Scientist: The target is a DUF3788 family protein from a Thermoplasmata archaeon: MTEQRDKFRLANPYQAEGVPPGPDSPRAKLPVPHRQVWAALQDGLRNLPRVRESVLWCGEGWRWAWQYSYGDRQLAFLIPSEVGVSAVLVVDDDLLDPLMEHEGMTPSIRNLVECSEPKGASRRCWTPVIDVDTARNFLNAARGLVEIIRSH

The starting minibinder is: SEELEWFAKMLLSNAKALMSGLVKEADPNSPESVKRQEAKMKLIFKHFMAMAAELPDEEIAERLREGLEEAYEEISERFEKLLEKAEESSS

Backbone model:
């Protein structure tokens, strides 16, 4: 009942490690207000050049998450939750300065990236995504990362 | 646990960064833009408060809630001042 008290648990509806969700499952399973936000994020990330989607078990904390990558670089995660959609931007250290100067960055996303703690060679910048406008701001940052990677 | 304390500290920092950024994103000459951004800030605050309620440690959850409420009050004051200025410039 409370054996997982020391581990953070989001209200992720996909709780069983042995039962991987279908890639499009959240579009039908999440509460109605969150489905549109999820679809906007998922479609936007899937449409980025050469970006791959993977549905992964990310431990007891995040549970099942949707990872987006460009080659070996992690770019983003989407984490489903009954209380709202969470998105994580993954900013590798070598991409940080160019990203912070990218025109697609809003003040709130820029602040988020600046305040996120580095871990290893990157930082994971977690944000709730409350509506389509917030989804667009997140997607603009992810597009910025892809553009930077492609321009070398 | 140290992992849970680190996570709660990270949530608070992220909440402050997002909410303060929404102030900067408002058009200071448009009361409608200021009101829209404040409504978004309230939804973000509500979301972080819901996440605080999911934490399995009561002391850590309470500290996080207190920090979130303090940040919310501070940012709300900034929105009040911004709205007053925006209404003056639009009249």
């Amino acid at each position: 009942m409370t054996e997982q008290r020391d581990k953070f648990r989001l209200a992720n509806p996909y709780q069983a490690e042995g039962v991987p969700p279908g890639p499009d499952s959240p579009r039908a399973k999440l509460p109605v207000p969150h489905r549109q936000v999820w679809a906007a994020l998922q479609d936007g990330l899937r449409n980025l050049p050469r970006v791959r989607e993977s549905v992964l078990w990310c431990g007891e904390g995040w549970r099942w998450a949707w990872q987006y990558s460009y080659g070996d670089r992690q770019l983003a995660f989407l984490i489903p939750s009954e209380v709202g959609v969470s998105a994580v931007l993954v900013v590798d250290d070598d991409l940080l300065d160019p990203l912070m100067e990218h025109e697609g960055m809003t003040p709130s996303i820029r602040n988020l990236v600046e305040c996120s703690e580095p871990k290893g060679a990157s930082r994971r910048c977690w944000t709730p995504v409350i509506d389509v406008d917030t989804a667009r701001n997140f997607l603009n940052a992810a597009r910025g990362l892809v553009e930077i990677i492609r321009s070398h | 646990s140290e992992e849970l304390e680190w996570f709660a500290k990270m949530l608070l920092s992220n909440a402050k960064a997002l909410m303060s950024g929404l102030v900067k994103e408002a058009d200071p000459n448009s009361p409608e833009s200021v009101k829209r951004q404040e409504a978004k800030m309230k939804l973000i605050f509500k979301h972080f408060m819901a996440m605080a309620a999911e934490l399995p440690d009561e002391e850590i959850a309470e500290r996080l809630r207190e920090g979130l409420e303090e940040a919310y009050e501070e940012i709300s004051e900034r929105f009040e001042k911004l709205l007053e200025k925006a209404e003056e410039s639009s009249s």

How does it sit?

Colleague: Mainly on two helices. In the first, binder L11, N14 and L18 meet the target strand carrying W126 and T127, while A17, S20 and E25 follow the target from T106 to C115. In the second, L43, I44, H47, F48 and M51 cover target I130, P128 and W126. Every structure and effect on binding here is a computational prediction, not a measurement.

Scientist: Would you expect the E54W variant to bind less well than the starting design?

Colleague: No, comparable binding is expected. Binder E54, in the second helix, only grazes target R9, whereas tryptophan lies against target F8 and A11. But binder F7 and L55 lose F8, so the gains and losses may cancel. The change is dropped.

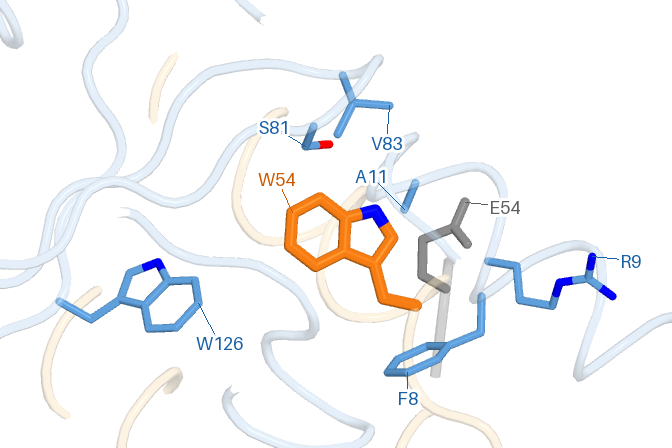
E54W near target F8, R9 and A11, with the old side chain gray, the new one orange and target residues blue. The close-ups each come from a single predicted structure, whose polar contacts are dashed; some don't hold up in repeat predictions, and the text doesn't count them.

Scientist: What would you anticipate from A17G?

Colleague: A predicted improvement, so this becomes the parent sequence. Alanine in the first helix presses against target N111 and C115, while glycine only brushes them. Binder N14 gains a hydrogen bond to target S116, and L22 reaches target S108. Removing the methyl group probably lets the helix settle more comfortably.

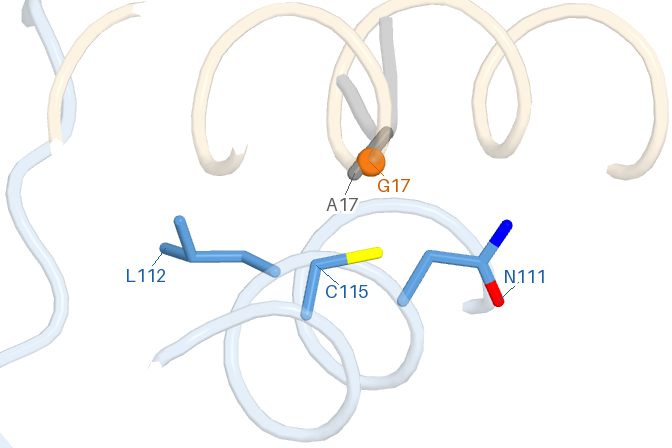
A17G beside target N111, L112 and C115.

Scientist: Is binding impaired by I44H?

Colleague: Yes, it is predicted to weaken, so I44 stays. Both side chains reach from the second helix to target I130, so the contacts don't explain it. Polar histidine may be a poorer partner for that hydrocarbon surface.

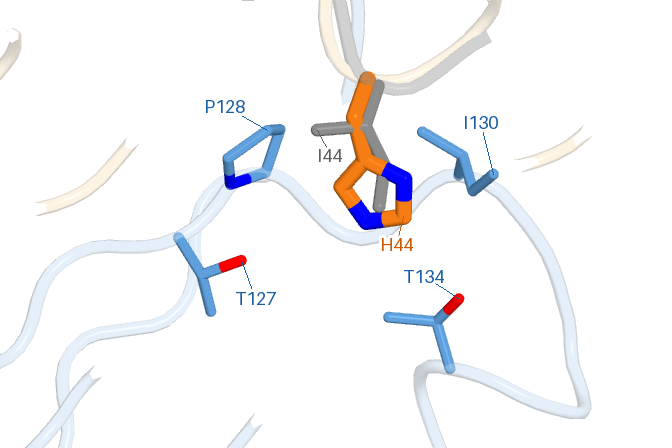
I44H near target P128 and I130.

Scientist: True or false: K24H weakens binding.

Colleague: False; predicted binding hardly shifts. Lysine and histidine both rest against target P107, suggesting that this first-helix position has some latitude. The parent sequence keeps lysine.

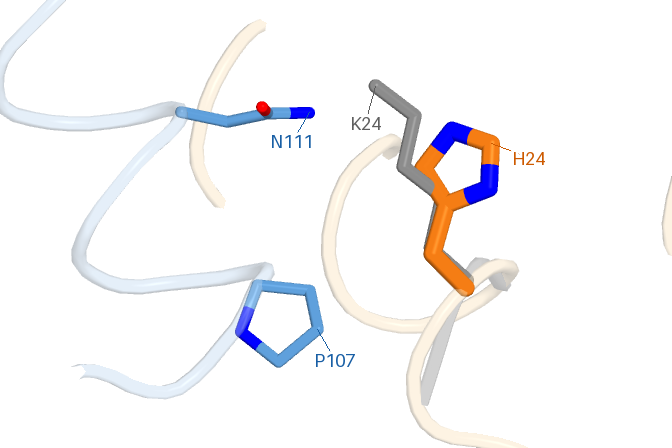
K24H beside target P107 and N111.

Scientist: Would you expect E54G+P56Q to bind less well than the parent sequence?

Colleague: No, better binding is expected, and both changes carry forward. Binder E54 gives up target A11, and loop residue P56 gives up target Q4 and F8; their replacements only skim the target. Elsewhere, binder N14 gains target W126 and I44 gains P128. Loosening this end may help the helices seat, but neither change can be credited alone.

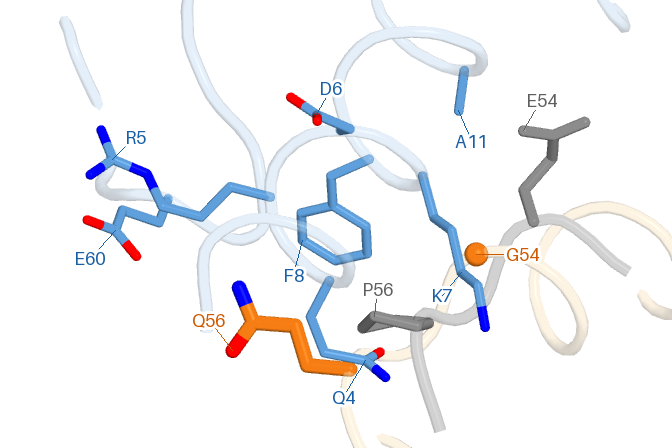
E54G+P56Q near target Q4, R5, K7, F8 and A11.

Scientist: What outcome would you anticipate for L11Y?

Colleague: A large predicted decline, so leucine stays. Binder L11 lies against target W126. Tyrosine keeps that contact and adds target F8, but binder F7, M10 and N14 all lose W126. The bulkier ring seems to disrupt the first helix's fit around the tryptophan.

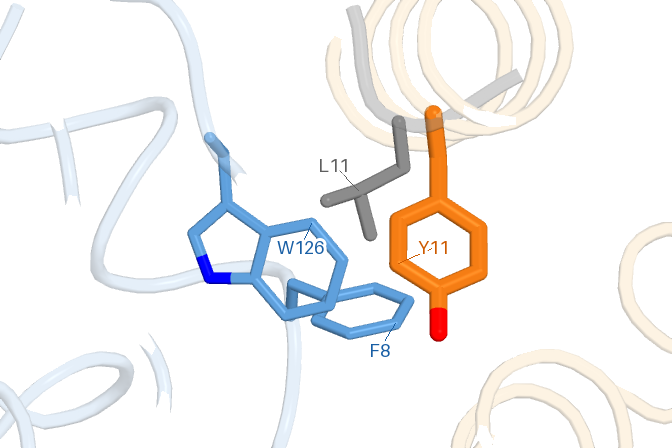
L11Y with target F8 and W126.

Scientist: Does G17Y impair binding?

Colleague: Yes, severely in the prediction, and glycine remains. Tyrosine makes fuller contact with target N111 and C115, yet binder S20 loses its hydrogen bond to N111, L18 loses target T127 and N14 loses W126. With glycine also outdoing alanine, the likely lesson is that a side chain here props the helix away.

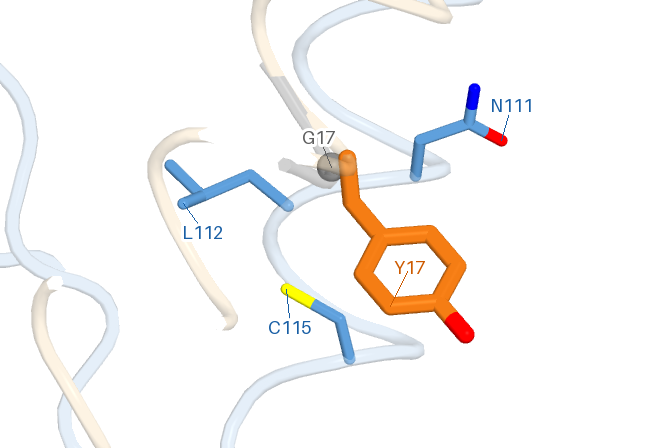
G17Y against target N111, L112 and C115.

Scientist: True or false: E58K makes a weaker binder.

Colleague: True, by prediction, so it is discarded. Binder E58, in the third helix, just grazes target Q4, and lysine finds no lasting partner. Binder I44 also loses target P128. A positive charge near target K7 could be unfavorable, though the contacts don't establish that.

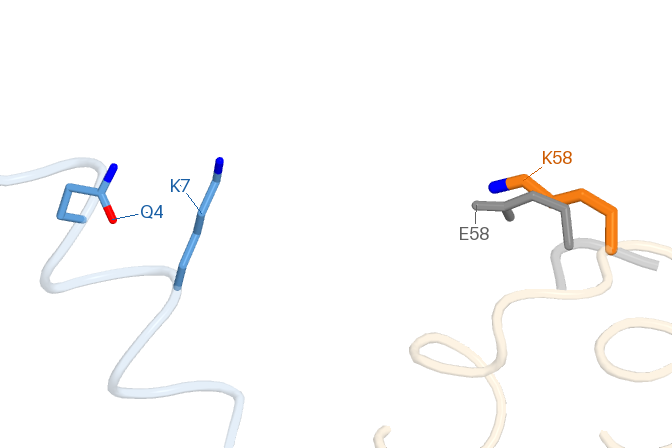
E58K near target Q4 and K7.

Scientist: Would you expect L22D+I44L to bind less well than the parent sequence?

Colleague: Yes, much weaker binding is expected, and neither is kept. At binder position 22, aspartate replaces leucine's packing against target S108 with a hydrogen bond. Leucine at 44 retains target P128 and I130, but binder K24 loses target P107 and H47 loses G84. Partly burying a charge may be costly, though this pair can't apportion the blame.

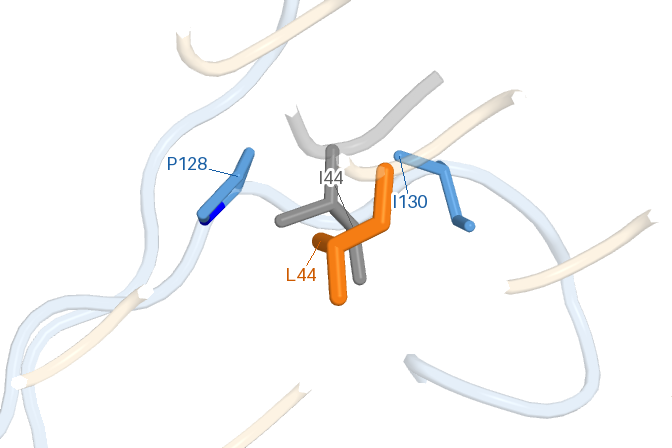
I44L beside target P128 and I130.

Scientist: What would you anticipate from L11R+F48H?

Colleague: A steep predicted decline, so the parent sequence stands. Arginine still meets target W126, and histidine adds W126 to phenylalanine's contact with P128, while binder H47 loses its hydrogen bond to target S86. Both changes put polar groups against a largely nonpolar patch, a plausible cost, but their effects can't be separated.

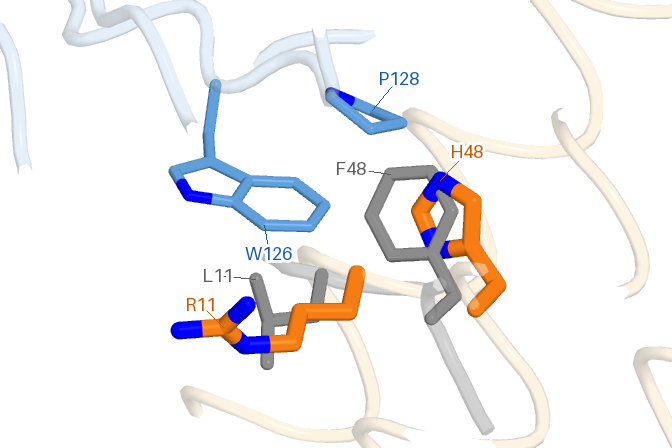
L11R+F48H around target W126 and P128.

Scientist: Is binding impaired by N14S?

Colleague: Not at all; it is predicted to strengthen, giving a new parent sequence. Binder N14 touches target L112 and W126 and hydrogen-bonds to S116. Serine stays against W126 and bonds to its backbone instead. The backbone of binder G17 now bonds to target N111, and F48 reaches W126. A shorter polar side chain seems to suit this close approach to the strand.

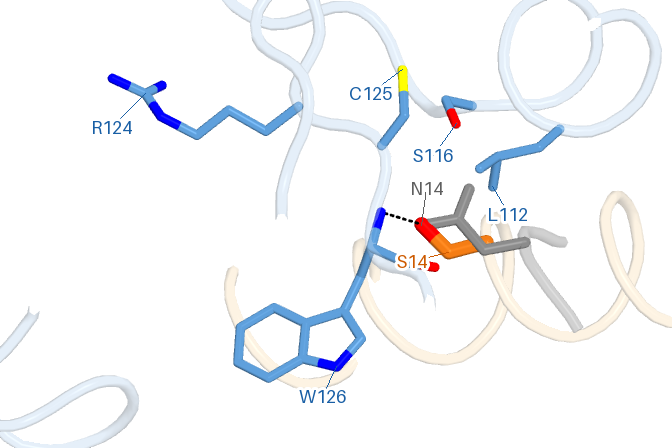
N14S among target L112, S116 and W126.

Scientist: True or false: E3D weakens binding.

Colleague: False; computed binding is about level, and E3 is retained. Near the binder's N-terminus, glutamate touches target G59 and bonds to the backbone of E60, but sits close to E60's negative charge. Aspartate merely brushes target K119. Losing a bond and a repulsion together may balance out.

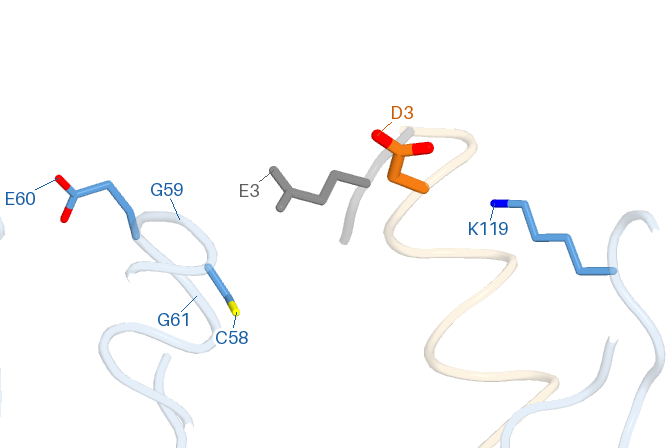
E3D near target G59, E60 and K119.

Scientist: Would you expect S13E to bind less well than the parent sequence?

Colleague: Yes, weaker binding is expected, so serine stays. Binder S13 nestles against target S116 and hydrogen-bonds to the E117 backbone. Glutamate loses both and only skims target C115, while binder M10 loses target R124. It is probably too long for this spot, and its charge may sit badly near E117.

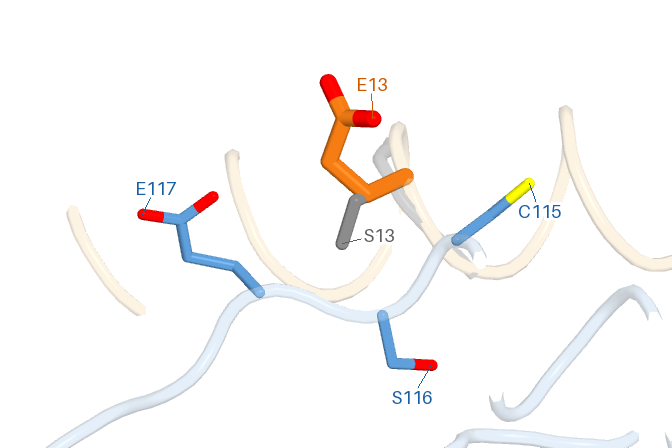
S13E beside target C115, S116 and E117.

Scientist: What would you anticipate from L4H?

Colleague: Essentially no predicted difference, and it isn't adopted. Binder L4 leans on target E60, whereas histidine makes no consistent contact. That contact at the tip of the first helix apparently contributes little.

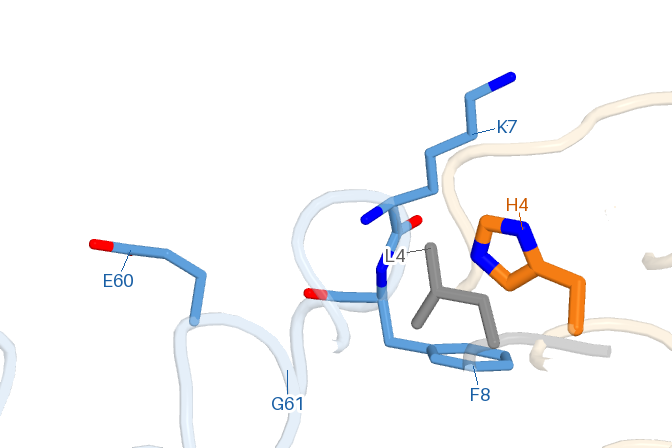
L4H near target E60 and G61.

Scientist: Does I44L by itself impair binding?

Colleague: Yes, the prediction is weaker, so isoleucine stays. Leucine still touches target P128 and I130, but binder H47 loses target G84, and L18 and L22 lose S108. Since histidine also fares worse, isoleucine's particular branched shape may help position the binder; hydrophobicity alone seems insufficient.

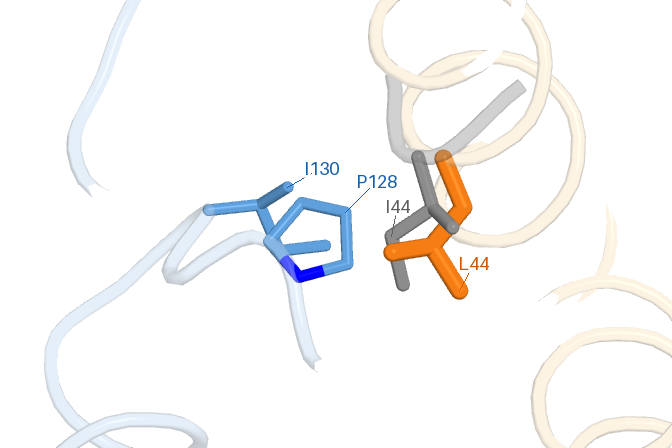
I44L with target P128 and I130.

Scientist: True or false: L43A weakens binding.

Colleague: False; predicted binding barely moves, and the parent sequence keeps leucine. Alanine still reaches target I130 from the second helix, so the extra bulk appears dispensable.

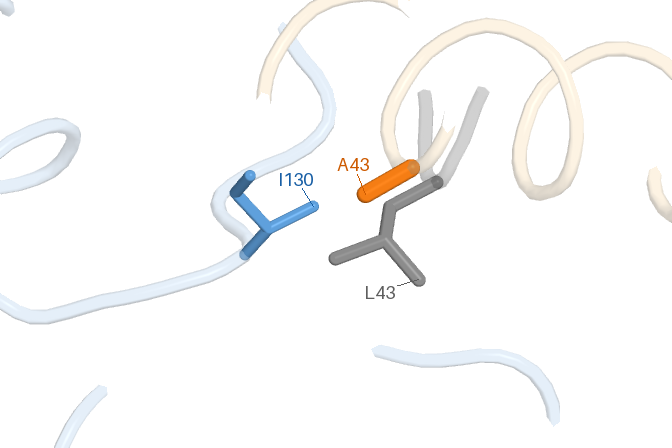
L43A beside target I130.

Scientist: Which design is best overall?

Colleague: The one carrying N14S+A17G+E54G+P56Q, predicted with a confident interface to bind far better than the start: SEELEWFAKMLLSSAKGLMSGLVKEADPNSPESVKRQEAKMKLIFKHFMAMAAGLQDEEIAERLREGLEEAYEEISERFEKLLEKAEESSS

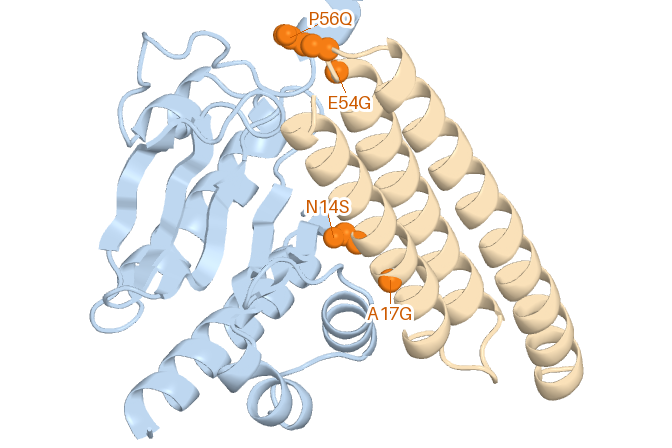
The final complex, with the target pale blue, the binder pale orange and side chains that differ from the start as orange spheres.

Scientist: What does this target want from a binder?

Colleague: The predictions favor a snug, largely nonpolar cover over target W126, P128 and I130, supplied by binder F7, M10, L11, I44, F48 and M51. Leucine is preferred at 11 and isoleucine at 44. Where the first helix runs closest, they favor small residues: serines at 13 and 14, bonding to the target backbone at E117 and W126, and glycine at 17 beside target N111. Binder S20, E25 and H47 add hydrogen bonds to target N111, T106, S108 and S86, though they are never varied.

Binder positions 3, 4, 24 and 43 tolerate the replacements tried, and G54 with Q56 is favored as a pair. The predictions argue against bulky rings at 11 or 17, glutamate at 13, lysine at 58, and polar replacements over the nonpolar patch. An added contact seems to count for little when it costs the neighboring residues theirs.